The target is a glycosyltransferase family 32 protein from Gammaproteobacteria.

Target sequence: MDRIPKIIHYCWFGNNEKPKSVLKYIQGWKEKLPDYRFIEWNESNFDIECCDYVSQAYKAKKFAFVADYARLKALYEHGGIYLDTDVEVVKSFNELIEKNCADLILGFEEKNWVCTSTIIAKKENPFIKYFLNLYLNKQFISNNGKNDTTTNVNIMTNLLMDFGLTQENKAQKIKFKNSTISVLEQQYFSPMDYINRIDNRTINTLTVHHYDISWGNKREFIIRFFKLFIVRVFGRKLAKKFWDIIRGNSEQNN

Starting nanobody, numbered sequentially along the chain: QVQLQESGGGLVQAGGSLRLSCAASGTISSRDIMGWYRQAPGKERELVASITRRGVTYYADSVKGRFTISRDNAKNTVYLQMNSLKPEDTAVYYCAVKEYSPSAGRFTDAYWGQGTQVTVSS

All structures and outcomes here are computed rather than measured, with each effect drawn from comparing predicted interfaces.

Trial 1 changes binder Tyr59 to Phe, Arg106 to Met and Phe107 to Asp. Here's my read on the prediction: probably a large loss in affinity. In the parent, the best design so far, the Tyr59 backbone hydrogen-bonds to target Asn15, while CDR3 residues Arg106 and Phe107 rest against target Glu77 and Asp47. The variant cannot be placed reliably. Repulsion between the new Asp and target Asp47 is one plausible cause.

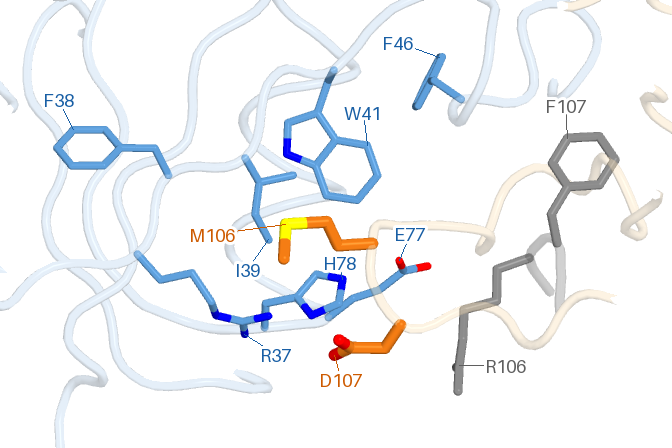
Arg106 to Met and Phe107 to Asp, overlaid on the parent's pose near target Trp41, Phe46 and Glu77, with old side chains gray, new ones orange and target residues blue. Throughout, dashed lines are the polar contacts of just the one model drawn; some don't hold up in repeat predictions, and the text doesn't count them.

Trial 2 changes binder Tyr58 to Ser, in CDR2. Predicted outcome: it destabilizes the complex. Tyrosine lies against target Asn15, Asn42, Glu43 and Ser44 and hydrogen-bonds to Glu40 and Asn42. The much smaller serine reaches only Glu43 and Ser44, and new bonds from binder Thr57 and Asp61 apparently cannot compensate.

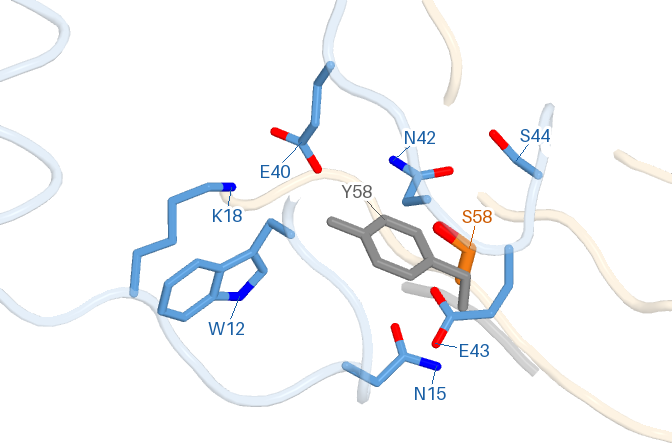
Tyr58 to Ser, among target Asn15, Glu40, Asn42, Glu43 and Ser44.

In trial 3, for the binder carrying Arg31 to Leu, Ile33 to Glu and Lys98 to Thr, predicted association is strongly disfavored relative to the parent. Beforehand, CDR1 residue Arg31 forms a salt bridge with target Asp47, Ile33 contacts target Ser44, and Lys98 in CDR3 grazes the surface. Afterward, no dependable pose emerges. Removing positive charges and adding a negative one probably suits this acidic patch poorly.

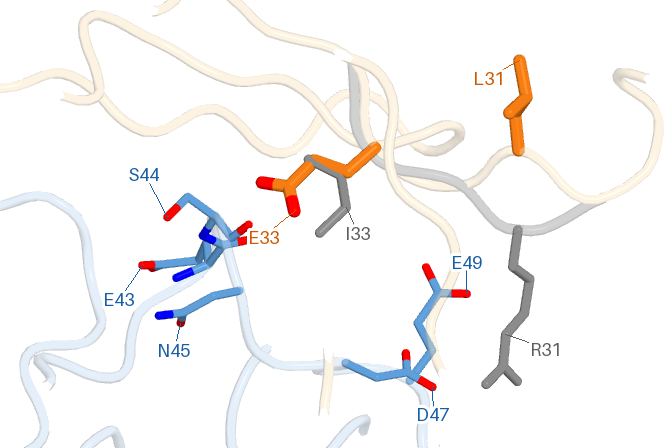
Ile33 to Glu and Arg31 to Leu, overlaid on the parent's pose near target Ser44, Asp47 and Glu49.

Trial 4 changes binder Tyr58 to Phe, Lys98 to Pro and Tyr100 to Phe. So here's the deal: this variant is predicted to bind far worse. Its placement is uncertain. Phe58 lacks the hydroxyl for bonding to target Glu40 and Asn42. Lys98 and Tyr100 only brush the target in the parent, but proline may distort the base of CDR3.

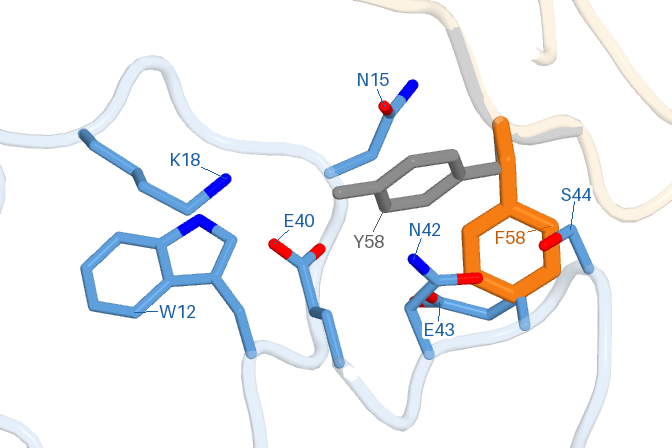
Tyr58 to Phe, overlaid on the parent's pose near target Asn15, Glu40 and Asn42.

Trial 5 changes binder Ile33 to Leu, Arg54 to Asp and Tyr59 to His. For predicted binding, the combination is highly detrimental. No convincing complex forms. Arg54, in CDR2, makes a salt bridge with target Glu49 in the parent, so reversing its charge is a likely contributor, though not an isolated one.

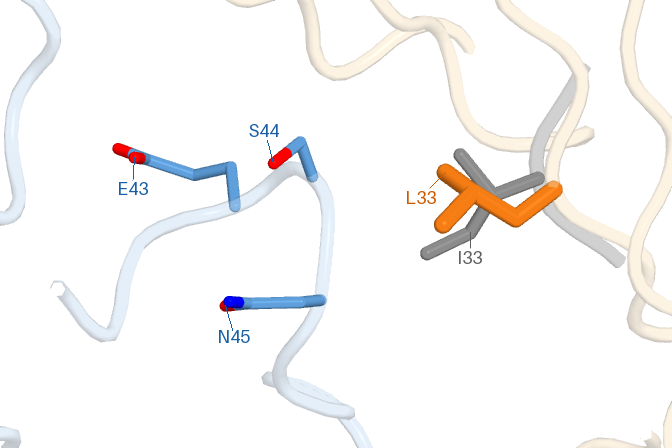
Ile33 to Leu, overlaid on the parent's pose near target Glu43, Ser44 and Asn45.

Trial 6 changes binder Arg31 to Met, Ser50 to Met and Phe107 to Tyr. My read: probably a large loss in predicted affinity. The variant has no trustworthy pose. Met31 cannot keep the salt bridge to target Asp47, and Met50 may crowd target Ser44, where the small serine fits.

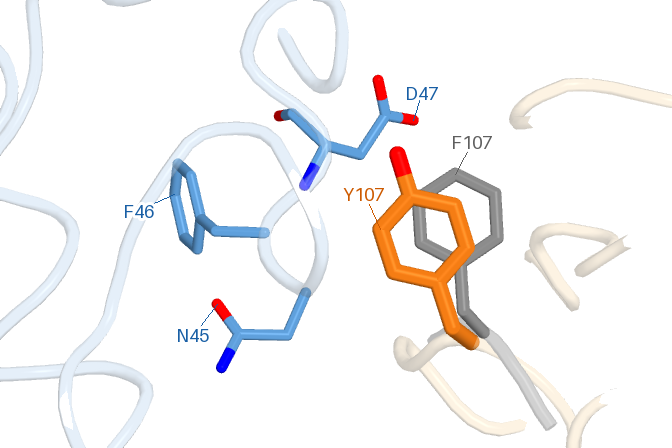
Phe107 to Tyr, beside target Asn45, Phe46 and Asp47.

Trial 7 changes binder Tyr58 to Phe, Tyr59 to Arg and Tyr100 to Gln. Computed outcome: a less stable complex. Arg59 keeps the backbone bond to target Asn15, and Gln100 gains a hydrogen bond to target Asp47. Phe58, however, loses the bonds to target Glu40 and Asn42 and contact with Asn15 and Glu43. Together with trial 2, this suggests that both ring and hydroxyl matter.

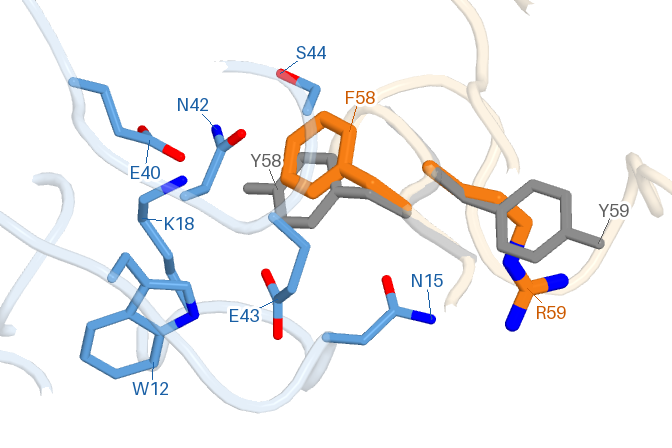
Tyr58 to Phe and Tyr59 to Arg, near target Asn15, Glu40 and Asn42.

In trial 8, for the binder carrying Phe107 to Leu, modelled association is favored over the parent. Phenylalanine contacts only target Asp47, whereas leucine settles against Asn45, Phe46 and Asp47. The smaller, branched side chain seems to fit this loop more closely, although binder Val56 loses contact with target Glu43. This variant becomes the parent.

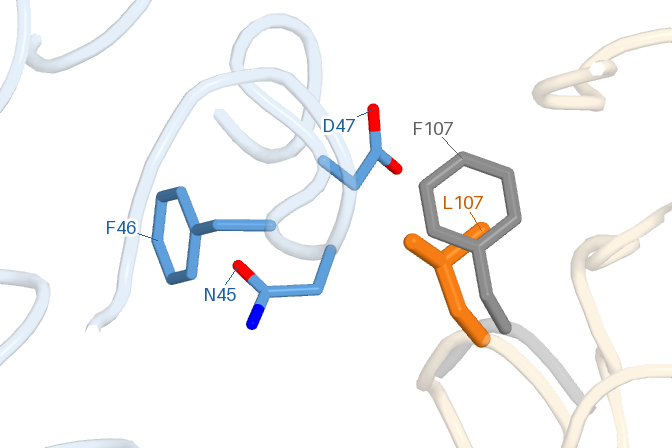
Phe107 to Leu, beside target Asn45, Phe46 and Asp47.

Trial 9 changes binder Ile33 to Tyr. Here's the deal: it is expected to bind far worse. The side chain leaves target Ser44, lies against Asp47, and hydrogen-bonds to Asp47 and the backbone of Ile48 and Glu49. But the pose shifts. Although binder Thr52 gains contacts, Arg54 loses its salt bridge to target Glu49, Tyr58 its bond to target Glu40, and Ser50 its contact with target Ser44. Here the rearrangement apparently costs more than it returns.

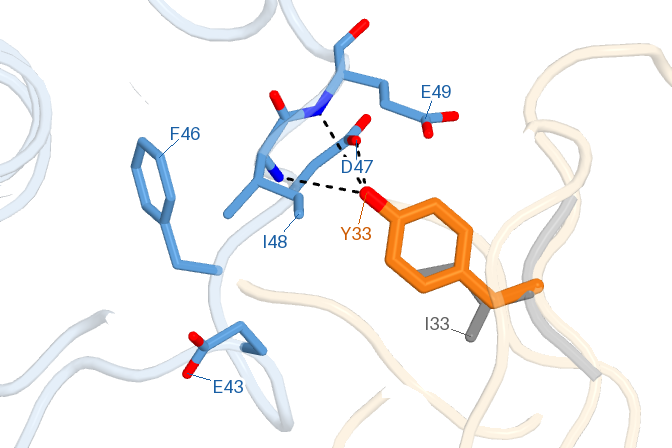
Ile33 to Tyr, with the parent overlaid on the new pose, near target Asp47, Ile48 and Glu49.

Trial 10 changes binder Ile33 to Tyr, Thr52 to Ser and Asp109 to Ala. For predicted binding, this set is beneficial. The pose shifts again, with the same losses as in trial 9. Tyr33 bonds to target Asp47 and the Ile48 backbone, and Ser52, unlike the parent's threonine, bonds to target Glu49. CDR3 also gains hydrogen bonds: Lys98 to the target Ser44 backbone, Tyr100 to target Glu77, and the Gly105 backbone to target His78.

Since Tyr33 alone fares badly, one or both companions must make the difference. Serine may ease the fit, or Ala109, which has no lasting target contact, may let CDR3 rearrange. All three changes carry forward.

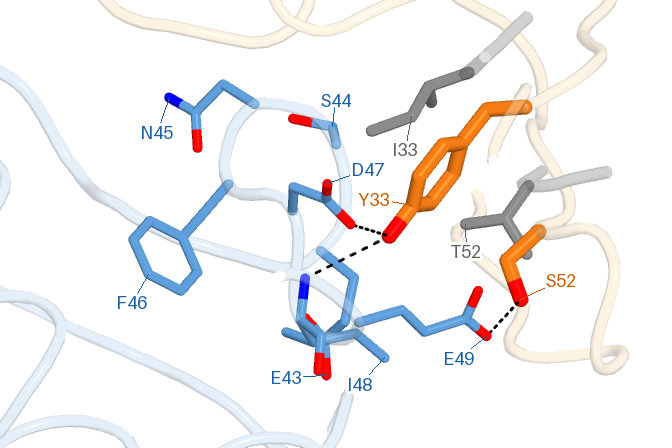
Ile33 to Tyr and Thr52 to Ser, near target Asp47, Ile48 and Glu49.

Trial 11 changes binder Ser103 to Arg, Arg106 to Met and Thr108 to Val, all in CDR3. My read on this prediction: probably a gain in affinity. Position 106 lies against target Trp41 and Asn45 both before and after, and the other two make no persistent contact, so the contacts don't explain the gain. Methionine may suit the tryptophan ring better. This variant becomes the parent.

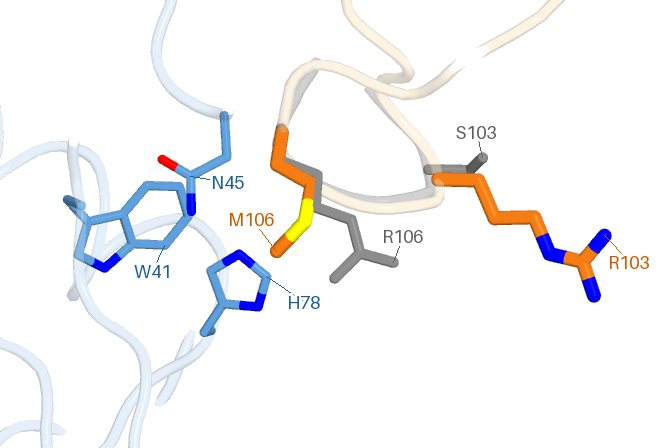
Arg106 to Met and Ser103 to Arg, with target Trp41, Asn45 and His78.

Trial 12 changes binder Tyr33 to Met. Predicted outcome: it destabilizes the complex. Methionine contacts target Ser44 but cannot replace the hydroxyl's bonds to Asp47 and the Ile48 backbone. Binder Arg31 also loses its bond to the target Glu49 backbone. In this parent, Tyr33 appears to anchor CDR1.

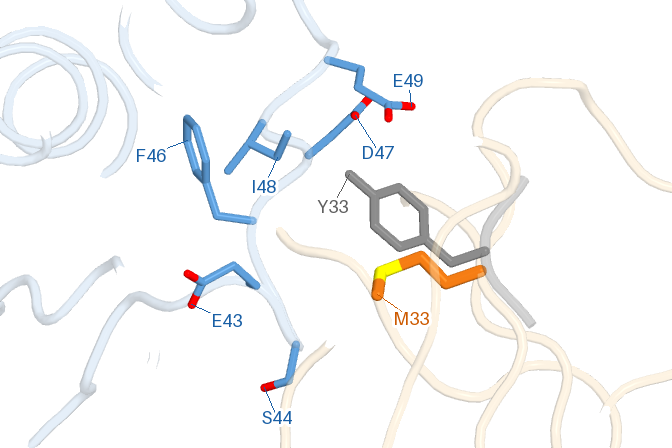
Tyr33 to Met, near target Ser44, Asp47 and Ile48.

In trial 13, for the binder carrying Arg53 to Lys, Tyr59 to Glu and Tyr100 to Lys, computed association is strongly disfavored. Position 53 loses a glancing contact with target Glu49, and Glu59 adds a bond to target Asn15. Lys100 gives up tyrosine's bond to target Glu77, so opposite charges do not guarantee pairing. Binder Arg54 regains its salt bridge, but Arg31 loses its own and Tyr33 loses its bond to the target backbone, which may add to the cost.

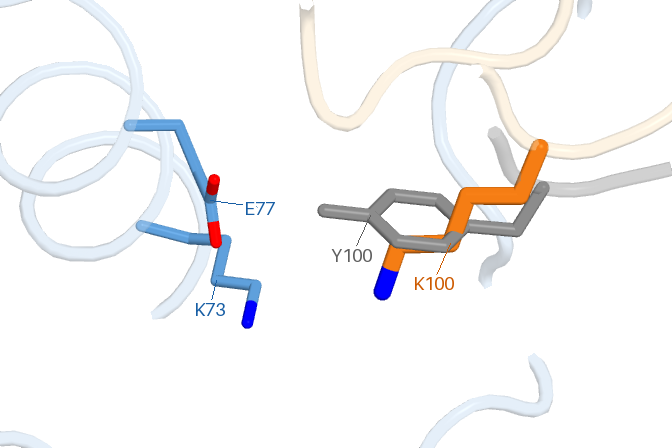
Tyr100 to Lys, with target Lys73 and Glu77.

Trial 14 changes binder Tyr33 to Lys, Lys98 to Gly and Pro102 to Ser. So here's the deal: predicted binding is far worse. No reliable pose is found. The changes remove side chains that bond to target Asp47, Ile48 and Ser44. Pro102 only skims target Glu77, but losing a proline while adding a glycine may loosen CDR3.

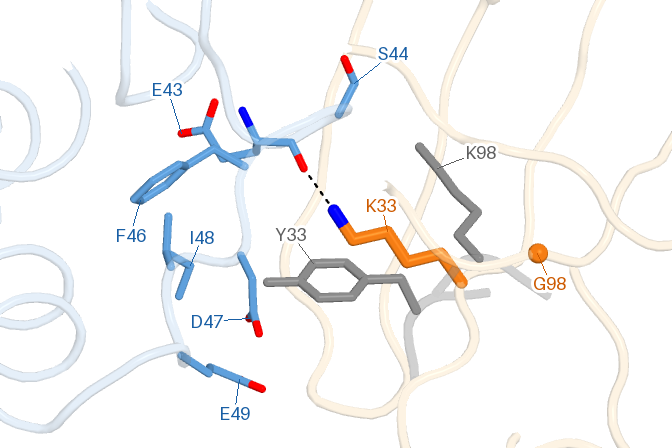
Tyr33 to Lys and Lys98 to Gly, near target Ser44, Asp47 and Ile48.

Trial 15 changes binder Tyr33 to Phe, Ser52 to Asp and Pro102 to Leu. For modelled binding, the set is highly detrimental. The pose is too uncertain to read contacts from. Still, Phe33 lacks the hydroxyl that bonds to the target, and Asp52 may repel target Glu49, serine's former partner.

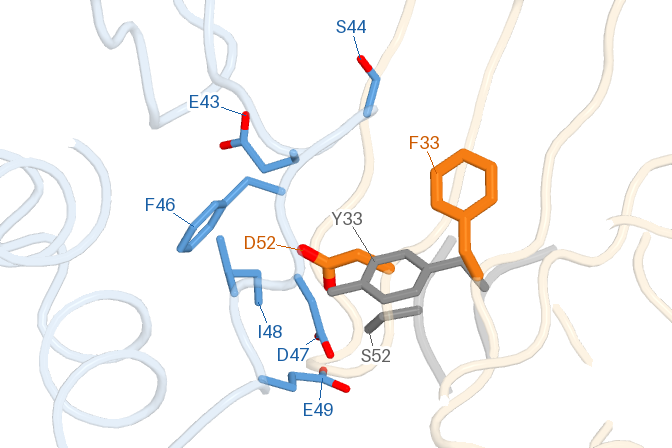
Tyr33 to Phe and Ser52 to Asp, overlaid on the parent's pose near target Asp47, Ile48 and Glu49.

The best design is the variant from trial 11, predicted to bind far better than the start, with a confidently modelled interface. It carries Ile33 to Tyr, Thr52 to Ser, Ser103 to Arg, Arg106 to Met, Phe107 to Leu, Thr108 to Val and Asp109 to Ala.

Final sequence: QVQLQESGGGLVQAGGSLRLSCAASGTISSRDYMGWYRQAPGKERELVASISRRGVTYYADSVKGRFTISRDNAKNTVYLQMNSLKPEDTAVYYCAVKEYSPRAGMLVAAYWGQGTQVTVSS

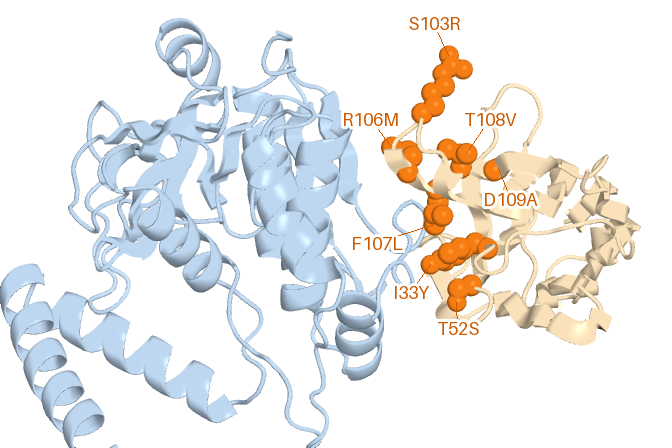
The whole final complex, with the target pale blue, the binder pale orange and side chains that differ from the start as orange spheres.

The predictions favor a binder that meets the target's acidic loop, Asn42 to Glu49, with hydrogen-bond donors and positive charge. Binder Arg31 and Tyr33 engage target Asp47, while a small Ser52 and Arg54 meet target Glu49. Tyr33 is favored here only alongside Ser52 and Ala109. Binder position 58 prefers tyrosine, spanning target Asn15 and Asn42 to Ser44.

In CDR3, the predictions favor a compact aliphatic Leu107 against target Asn45 to Asp47. They also favor designs with nonpolar Met106 on target Trp41, and with Lys98 and Tyr100 donating hydrogen bonds to target Ser44 and Glu77, though none of these three is tested alone.

They argue against shrinking binder Tyr58, removing the hydroxyls of Tyr33 or Tyr58, giving up the charge of Arg31, or placing acids at binder positions 33, 52, 54 or 107. Most of these warnings are inferred from combined changes.